# Shaping a nanobody against the helices of a tail fibre assembly protein

An arginine projects from a helix at the heart of this binding site, offering both a positive charge to pair with and a long hydrocarbon stem to pack against. It belongs to our target, a virus tail fibre assembly protein of the lambda gpK type from Humidesulfovibrio mexicanus. The binder is a nanobody (VHH) of 118 residues.

Target sequence, possibly a single domain of the protein: MYARIIDGRVAERTEKMPALGETECALIVEVDADVQVGWLWTPEGCVAPTAPPAPDPNAAIDAEILALEATVTQRRLREALLTDEGKTWLAEVEARIAALRTARA

Starting nanobody: QVQLVESGGGLVQAGGSLRLSCAASRSISGLSLMGWYRQAPGKQRELVADILRNGVGIYADSVKGRFTIARDNAKNTAYLQMNSLKPEDTAVYYCNAPQLEGDGEMLWGQGTQVTVSS

Computed backbone of the complex, before any changes:
Amino acid sequence: MYARIIDGRVAERTEKMPALGETECALIVEVDADVQVGWLWTPEGCVAPTAPPAPDPNAAIDAEILALEATVTQRRLREALLTDEGKTWLAEVEARIAALRTARA
Amino acid sequence: QVQLVESGGGLVQAGGSLRLSCAASRSISGLSLMGWYRQAPGKQRELVADILRNGVGIYADSVKGRFTIARDNAKNTAYLQMNSLKPEDTAVYYCNAPQLEGDGEMLWGQGTQVTVSS
């Protein structure tokens, strides 16, 4: 069996190709250490079709940033221009957003 | 309406430790962020630390490695463990949580004094 795994596999369908040598077809399984029959290949390597992507480490941080940004309405911006209380509120929200951005991986 | 009450402040020698608590009057599971600001005399309030609902802590550069923030959602309480305290940490510490499902009003505690003597 020689499903060819090079490039985005889209590069070559090695099934039925002559056994061109193990480096091309036979490496479908071993082009990268643990490749198995049925795996899809990207330009750089083989990807197990059942492996979910790693969780985004920033997802919770980004959700909080979006929620905080949503509180900065046009009214809040006008208050920040016109009053000391509005400036203080905005500065404190912005400090929190900045800390969250800095903490992103 | 959620109210926040701080405790645990006091006088401590430089290099010492204190633990601040912030108790909410209702469940904090609806509060995605809780945190601490501090205000030294003559200065603006500054963010010290935040904690996300999932327990991830965010810290100001001036306190990284010395302070640890935690939350216990079952007890509606956030904690700030302050170690290796310096005289520069002297301030009133305020617990804070934004009301993200409203107009972003900040819920503030009453403040607790932390004084670090040299």
């Amino acid at each position: 069996m020689y499903a060819r795994i090079i490039d985005g596999r889209v590069a070559e369908r090695t099934e039925k190709m002559p056994a061109l040598g193990e480096t091309e077809c036979a490496l479908i399984v071993e082009v990268d250490a643990d490749v198995q029959v049925g795996w899809l290949w990207t330009p750089e390597g083989c990807v197990a079709p059942t492996a979910p992507p790693a969780p985004d480490p920033n997802a919770a941080i980004d959700a909080e940033i979006l929620a905080l940004e949503a509180t900065v309405t046009q009214r809040r911006l006008r208050e920040a221009l016109l009053t000391d209380e509005g400036k203080t509120w905005l500065a404190e929200v912005e400090a929190r957003i900045a800390a969250l951005r800095t903490a992103r991986a | 309406q959620v109210q926040l009450v701080e405790s645990g402040g006091g006088l401590v020698q430089a290099g010492g430790s204190l633990r601040l608590s912030c108790a909410a009057s209702r469940s904090i599971s609806g509060l995605s962020l809780m945190g601490w600001y501090r205000q030294a005399p003559g200065k603006q309030r500054e963010l010290v630390a935040d904690i996300l609902r999932n327990g991830v802590g965010i810290y100001a550069d001036s306190v990284k490695g010395r302070f640890t923030i935690a939350r216990d959602n079952a007890k509606n309480t956030a904690y700030l463990q302050m170690n290796s305290l310096k005289p520069e940490d002297t301030a009133v510490y305020y617990c804070n949580a934004p009301q993200l499902e409203g107009d972003g009003e900040m819920l503030w505690g009453q403040g607790t004094q932390v004084t670090v003597s040299s």

All structures and binding outcomes here are computational estimates, and none has been measured. Residues are numbered sequentially along each chain, without an antibody numbering scheme.

In the starting model, target R96 forms a salt bridge with binder D50, hydrogen-bonds to binder N96, and rests against binder L33 and P98. The nanobody's framework meets target E92 through Y37, R45 and W108, while its CDR3 loop reaches target R75 and R76 through D103.

Each candidate is made from, and compared with, the best design so far, called the parent sequence. Substitutions always refer to the binder.

## Around the central arginine

The first candidate, S32N+D50Y+N54L+P98A, underperforms the parent sequence in silico by a wide margin. In the parent, binder S32 hydrogen-bonds to target E64, N54 grazes target A60, D50 pairs with target R96, and P98 lies against target L68 and R96. The candidate has no reliable predicted pose, so its contacts are unknown. Replacing the arginine's charge partner with a bulky ring is a plausible cause, but the substitutions cannot be separated.

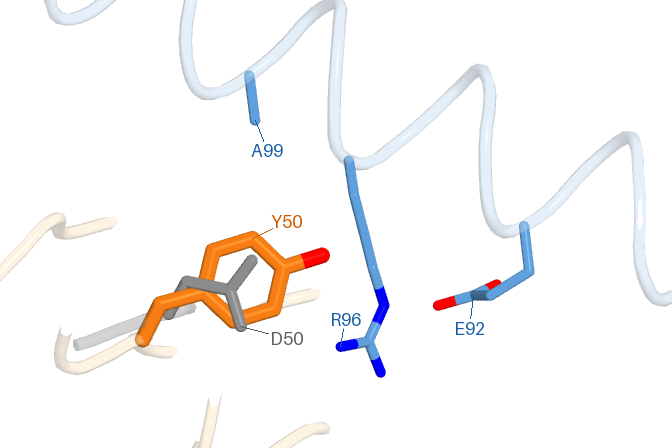
D50Y beside target E92, R96 and A99, with the old side chain in gray, the new one in orange and target residues in blue. Here and below, any dashes link polar atoms that lie close in one sampled model; the text goes by what most predictions agree on, which may be fewer bonds.

S32N+D50S+P98V+G104R also falls far short of the parent sequence in silico. The acid at binder position 50 is again removed, and G104, whose backbone hydrogen-bonds to target W89, acquires a long, positive side chain. No dependable complex emerges. The lost charge pair or crowding at the glycine could each contribute, as could the other changes.

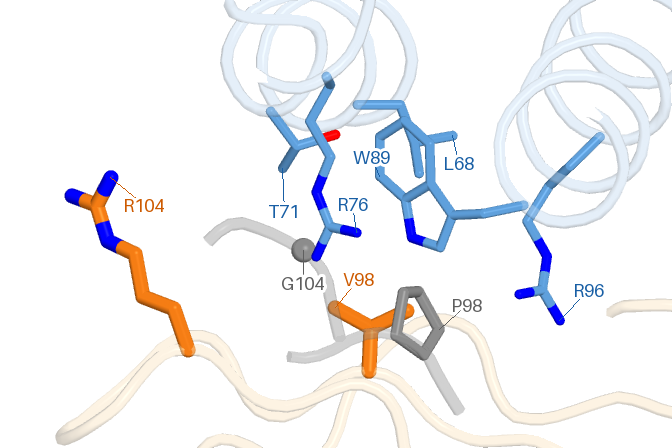
G104R and P98V, overlaid on the parent's pose, with target L68, T71, R76, W89 and R96.

## CDR3 and its neighbours

With V56I+L100Y, the candidate outperforms the parent sequence in silico, and both substitutions are carried forward. Binder L100 sits against target A67 and L68. Tyrosine keeps that packing and adds a hydrogen bond to target E64, as suits a ring with a polar tip on a nonpolar patch bordered by an acid. In CDR2, binder V56 has no consistent contact, whereas I56 just reaches target P57. Binder L33 meanwhile loses touch with target L68. The tyrosine offers the clearer explanation, although it is not tested alone.

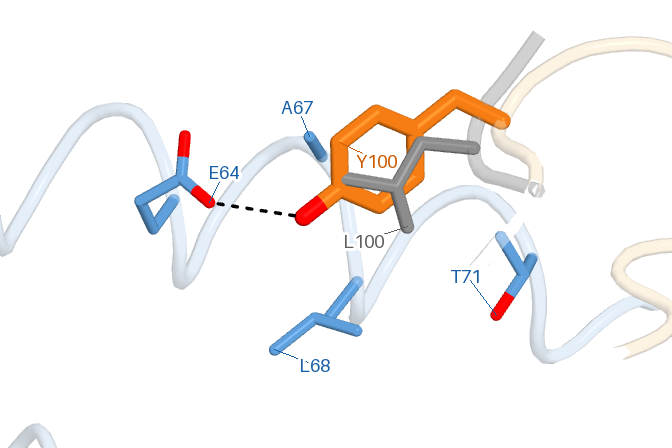
L100Y with target E64, A67, L68 and T71.

P98S, a single substitution, underperforms heavily in silico. The binder's proline packs against target L68, and serine exchanges that contact for a hydrogen bond to target R96. The likely lesson is that a new polar bond need not repay the loss of nonpolar packing. Serine may also leave the loop more flexible.

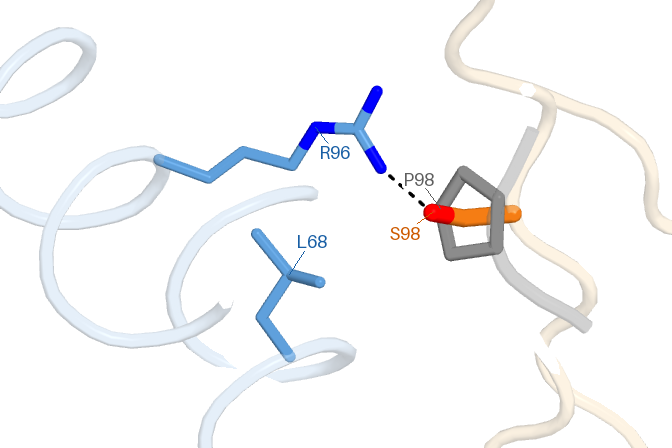
P98S with target L68 and R96.

D103Y performs about level with the parent sequence in silico and is not retained. Both binder residues make a backbone hydrogen bond to target R76. Tyrosine also lies against target R75, R76 and E79 and hydrogen-bonds to E79. These extra contacts bring no evident predicted benefit, perhaps because they only offset the removal of a negative charge near the arginines.

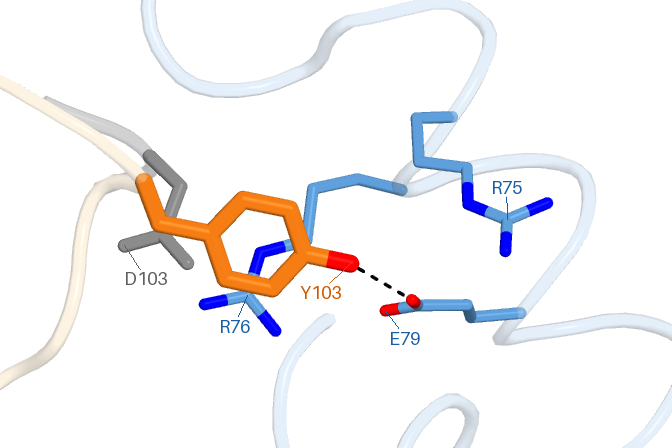
D103Y with target R75, R76 and E79.

## CDR2 and the nonpolar helix surfaces

The pair L52I+G104E underperforms severely in silico. In the parent, binder L52 fits against target A60, I61 and E64, and the G104 backbone bonds to target W89. The candidate cannot be placed with confidence. Isoleucine branches closer to the backbone than leucine, while glutamate adds bulk and charge where glycine has neither. Both candidates that replace G104 fare badly, which suggests a need for glycine without isolating it.

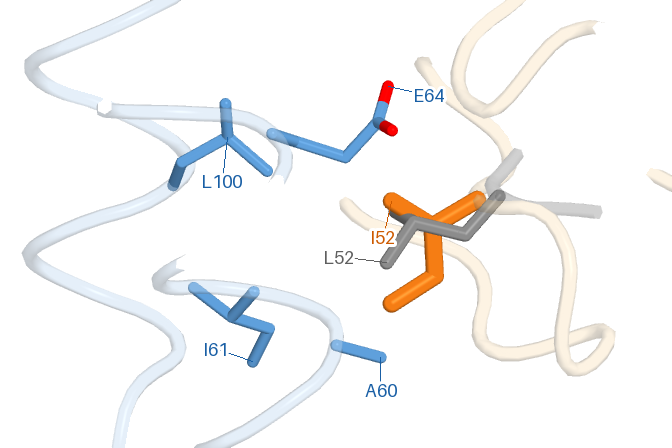
L52I, overlaid on the parent's pose, with target A60, I61, E64 and L100.

For L33Y+I58L, performance in silico is far below that of the parent sequence. Binder L33 normally leans on target R96, and binder I58 covers target A99, L100 and A103. With no trustworthy pose for the candidate, we can only suppose that the large ring at 33, the altered branching at 58, or both disturb the fit.

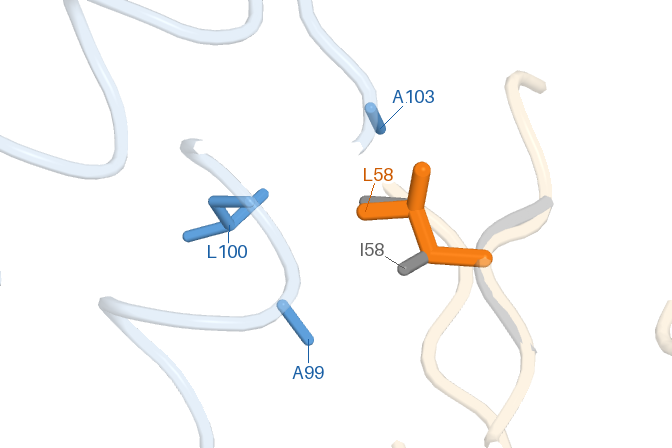
I58L, overlaid on the parent's pose, with target A99, L100 and A103.

N54T roughly matches the parent sequence in silico, so asparagine stays. Either binder residue only brushes target A60. Exchanging small polar side chains at such a peripheral position appears to matter little.

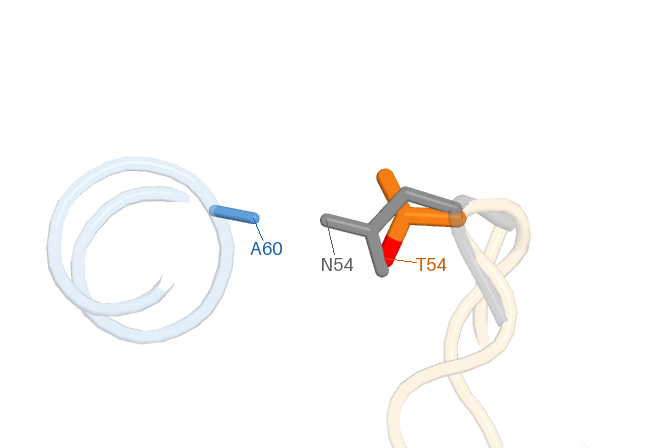
N54T with target A60.

I58V outperforms the parent sequence in silico and joins V56I and L100Y in the new parent. Valine is one carbon smaller than isoleucine and shares its branching near the backbone. It keeps contact with target A99 and A103 but lets go of target L100, while binder L47 gains packing against target A95. This substitution is isolated, so the credit is its own. The smaller side chain may let the neighbouring framework settle against the helix.

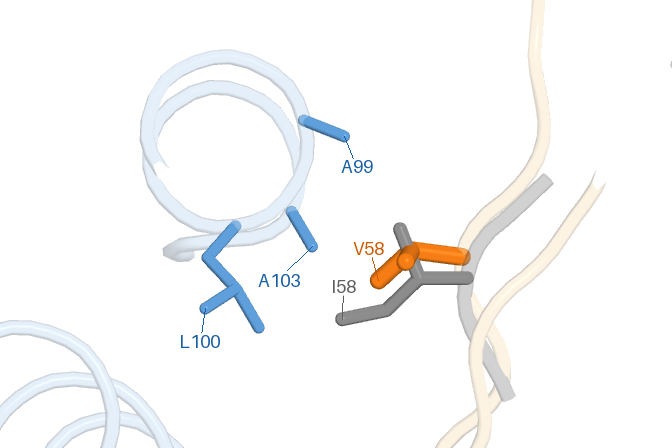
I58V with target A99, L100 and A103.

## CDR1, CDR3 and the face bearing target E64

S32R+N54S+P98I+G102N outperforms its parent in silico, and the whole set is carried forward. Binder S32, which only skims target E64 in that parent, becomes an arginine that forms a salt bridge with it. Binder I98 keeps the proline's contact with target L68, though not with target R96. Binder position 54 still grazes target A60, and position 102 has no stable contact before or after.

Elsewhere, packing is gained between binder L33 and target L68, binder L47 and target R96, and binder V58 and target L100. The new charge pair is an attractive explanation, but the improvement belongs to the group.

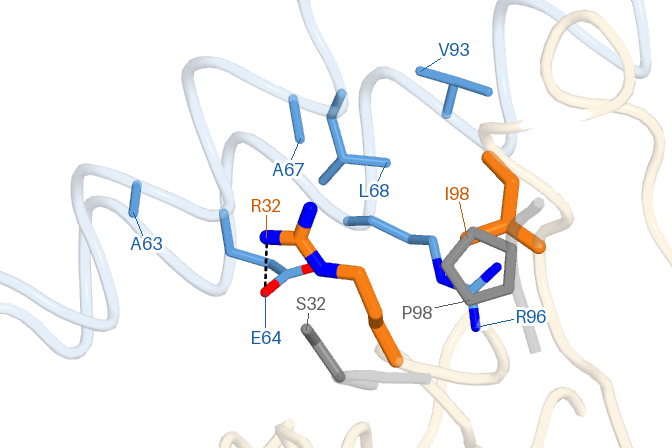
P98I and S32R with target A63, E64, A67, L68, V93 and R96.

G35R+S54W greatly underperforms the new parent sequence in silico. Binder G35 lies just within reach of target R96, as S54 does of target A60. Both become much larger, and the prediction finds no convincing arrangement. An arginine at 35 might crowd and repel target R96, although the tryptophan could also be responsible.

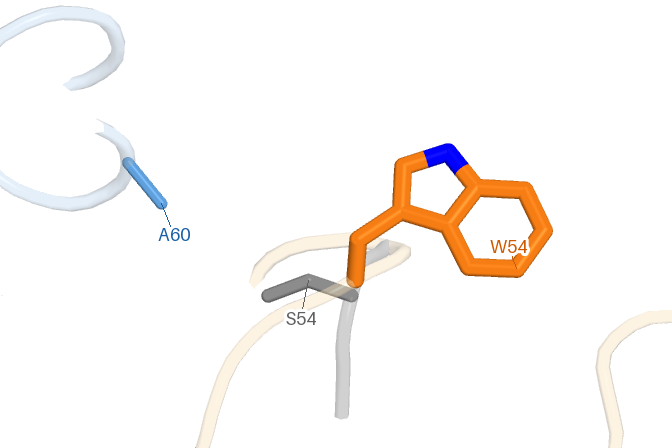
S54W, overlaid on the parent's pose, with target A60.

The combination L33M+I98M+D103Q+E105W underperforms by a large margin in silico. Binder M33 keeps target E64 and R96 but trades target L68 for target L100. Binder M98 holds target L68 and adds T71. Glutamine at 103 preserves the backbone hydrogen bond to target R76 and loses the salt bridge to R75, while position 105 still only skims target R76. Binder L52 also comes away from target A60 and I61. The lost charge pair and disturbed packing may together outweigh what the flexible methionines add.

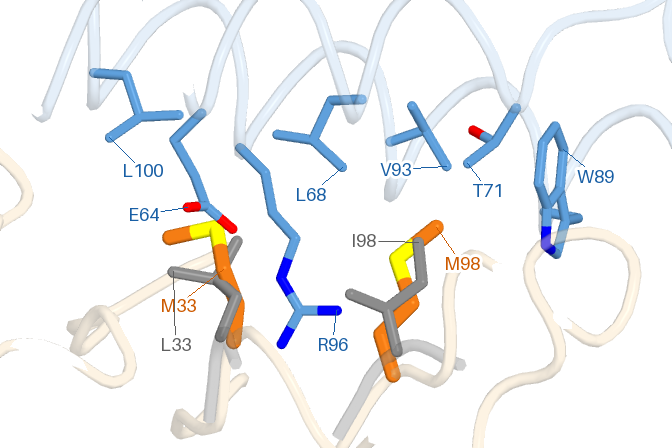
L33M and I98M with target E64, L68, T71, W89, V93, R96 and L100.

R32N+S54V+Q99S+N102Y underperforms the parent sequence in silico. Short, neutral asparagine at binder position 32 reduces the salt bridge with target E64 to a glancing contact. Binder V54 remains marginal at target A60, position 99 has no steady partner in either form, and Y102 newly grazes target R76.

Other contacts shift too. Binder L52 and I56 release target I61, binder I98 moves from target L68 to R96, and binder D103 gains a salt bridge with target R76. The outcome is consistent with a useful charge pair at position 32, without proving it.

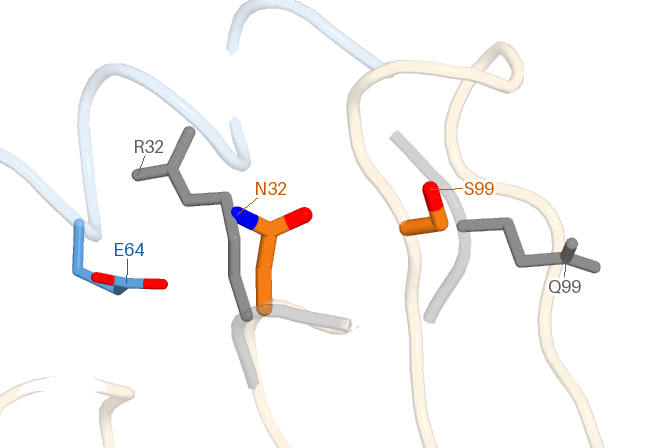
R32N and Q99S with target E64, the parent binder overlaid on the candidate's pose.

## The centre and rim of the site

In silico, L33E+N96W+Y100I+M106R underperforms drastically. In the parent, binder L33 packs against target E64, L68 and R96, and binder N96 hydrogen-bonds to that arginine. Binder Y100 bonds to target E64 while covering it along with A67, L68 and T71, and binder M106 rests on target W89, E92 and V93. The candidate yields no reliable pose. Putting charges at packing positions while replacing hydrogen-bonding side chains is probably too disruptive, but no single change can be blamed.

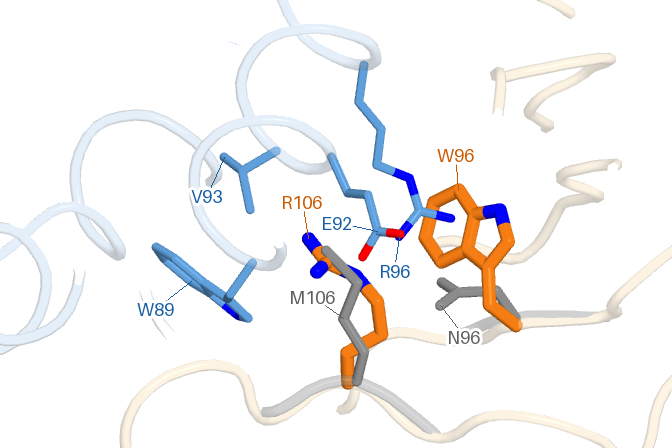
M106R and N96W, overlaid on the parent's pose, with target W89, E92, V93 and R96.

E105F is on a par with the parent sequence in silico and is not adopted. Glutamate and phenylalanine alike make only a passing contact with target R76, and binder I56 loses its packing against target I61 at no apparent cost. Tolerance of so large a chemical change suggests that position 105 contributes little to the interface.

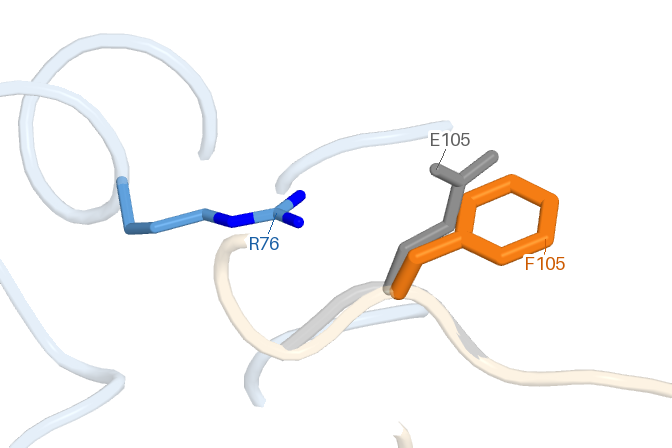
E105F with target R76.

On its own, L33F strongly underperforms in silico. Phenylalanine retains the leucine's contacts with target E64, L68 and R96 and adds target L100. Around it, binder R32 gains packing against target E64, but binder Y100 loses its hydrogen bond to that acid. Binder I98 shifts from target L68 to R96, and binder I56 leaves target I61. The ring seems to make room for itself at its neighbours' expense.

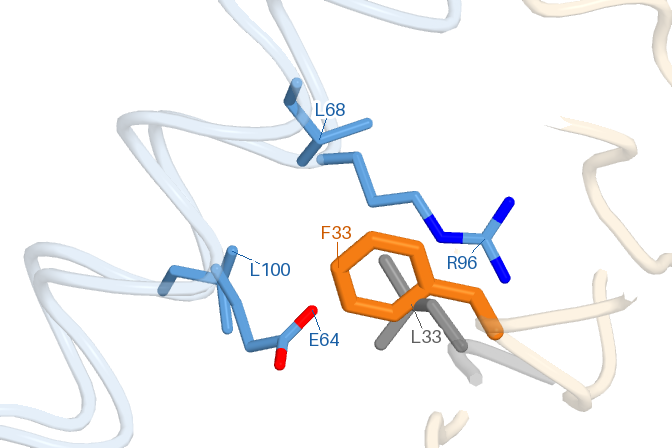
L33F with target E64, L68, R96 and L100.

G35F leaves the candidate far behind the parent sequence in silico. Where the binder's glycine hardly reaches target R96, phenylalanine packs against it, and binder D103 gains a salt bridge with target R76. However, binder Y37 loses both its hydrogen bond to the backbone of target E92 and its packing against target R96, and binder L47 parts from target A95. The space left by glycine probably allows the framework to approach the helix.

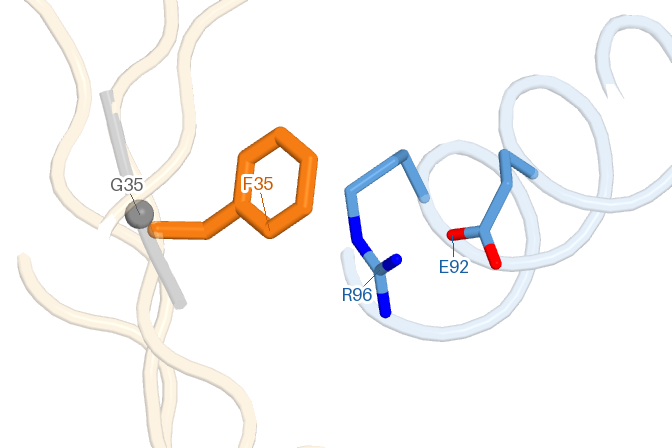
G35F with target E92 and R96.

## The interface as a whole

The best design carries S32R+N54S+V56I+I58V+P98I+L100Y+G102N. It far outperforms the starting nanobody in silico, and its interface is predicted with confidence.

Final sequence: QVQLVESGGGLVQAGGSLRLSCAASRSISGLRLMGWYRQAPGKQRELVADILRSGIGVYADSVKGRFTIARDNAKNTAYLQMNSLKPEDTAVYYCNAIQYENDGEMLWGQGTQVTVSS

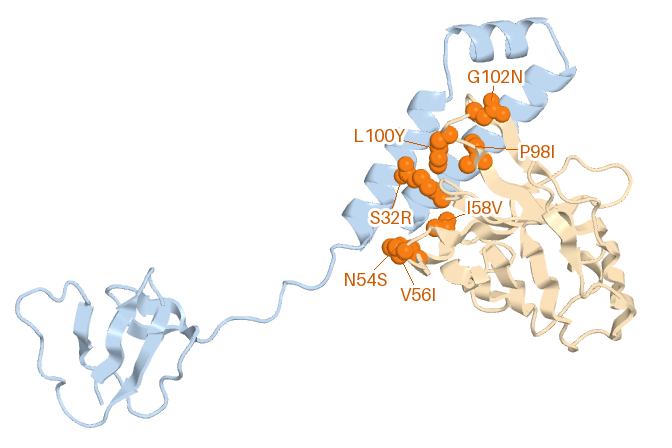
The whole final complex, with the target in pale blue, the binder in pale orange and the side chains that differ from the start as orange spheres.

The predictions favor a binder that surrounds target R96 with an acid at position 50, a hydrogen-bonding asparagine at 96 and a leucine at 33, leaving glycine at 35. Binder Y37, R45, L47, M106 and W108 cover the same helix, the G104 backbone meets target W89, and D103 pairs with target R75. Many of these roles rest on modelled contacts alone or on grouped substitutions.

Against target E64 and L68, the favored binder has a positive residue at 32, a tyrosine at 100 that both packs and hydrogen-bonds, and a nonpolar residue such as isoleucine at 98. In CDR2, aliphatic L52 and I56 cover target I61, and valine is preferred to isoleucine at 58. Binder positions 54, 103 and 105 accept the single substitutions tried without clear gain.

The predictions argue against aromatic bulk at binder positions 33 and 35 and against serine at 98. More tentatively, they discourage removing the acid at 50, replacing G104, or putting charges at 33 and 106. Above all, they favor side chains that fit the available space and preserve the contacts of their neighbours.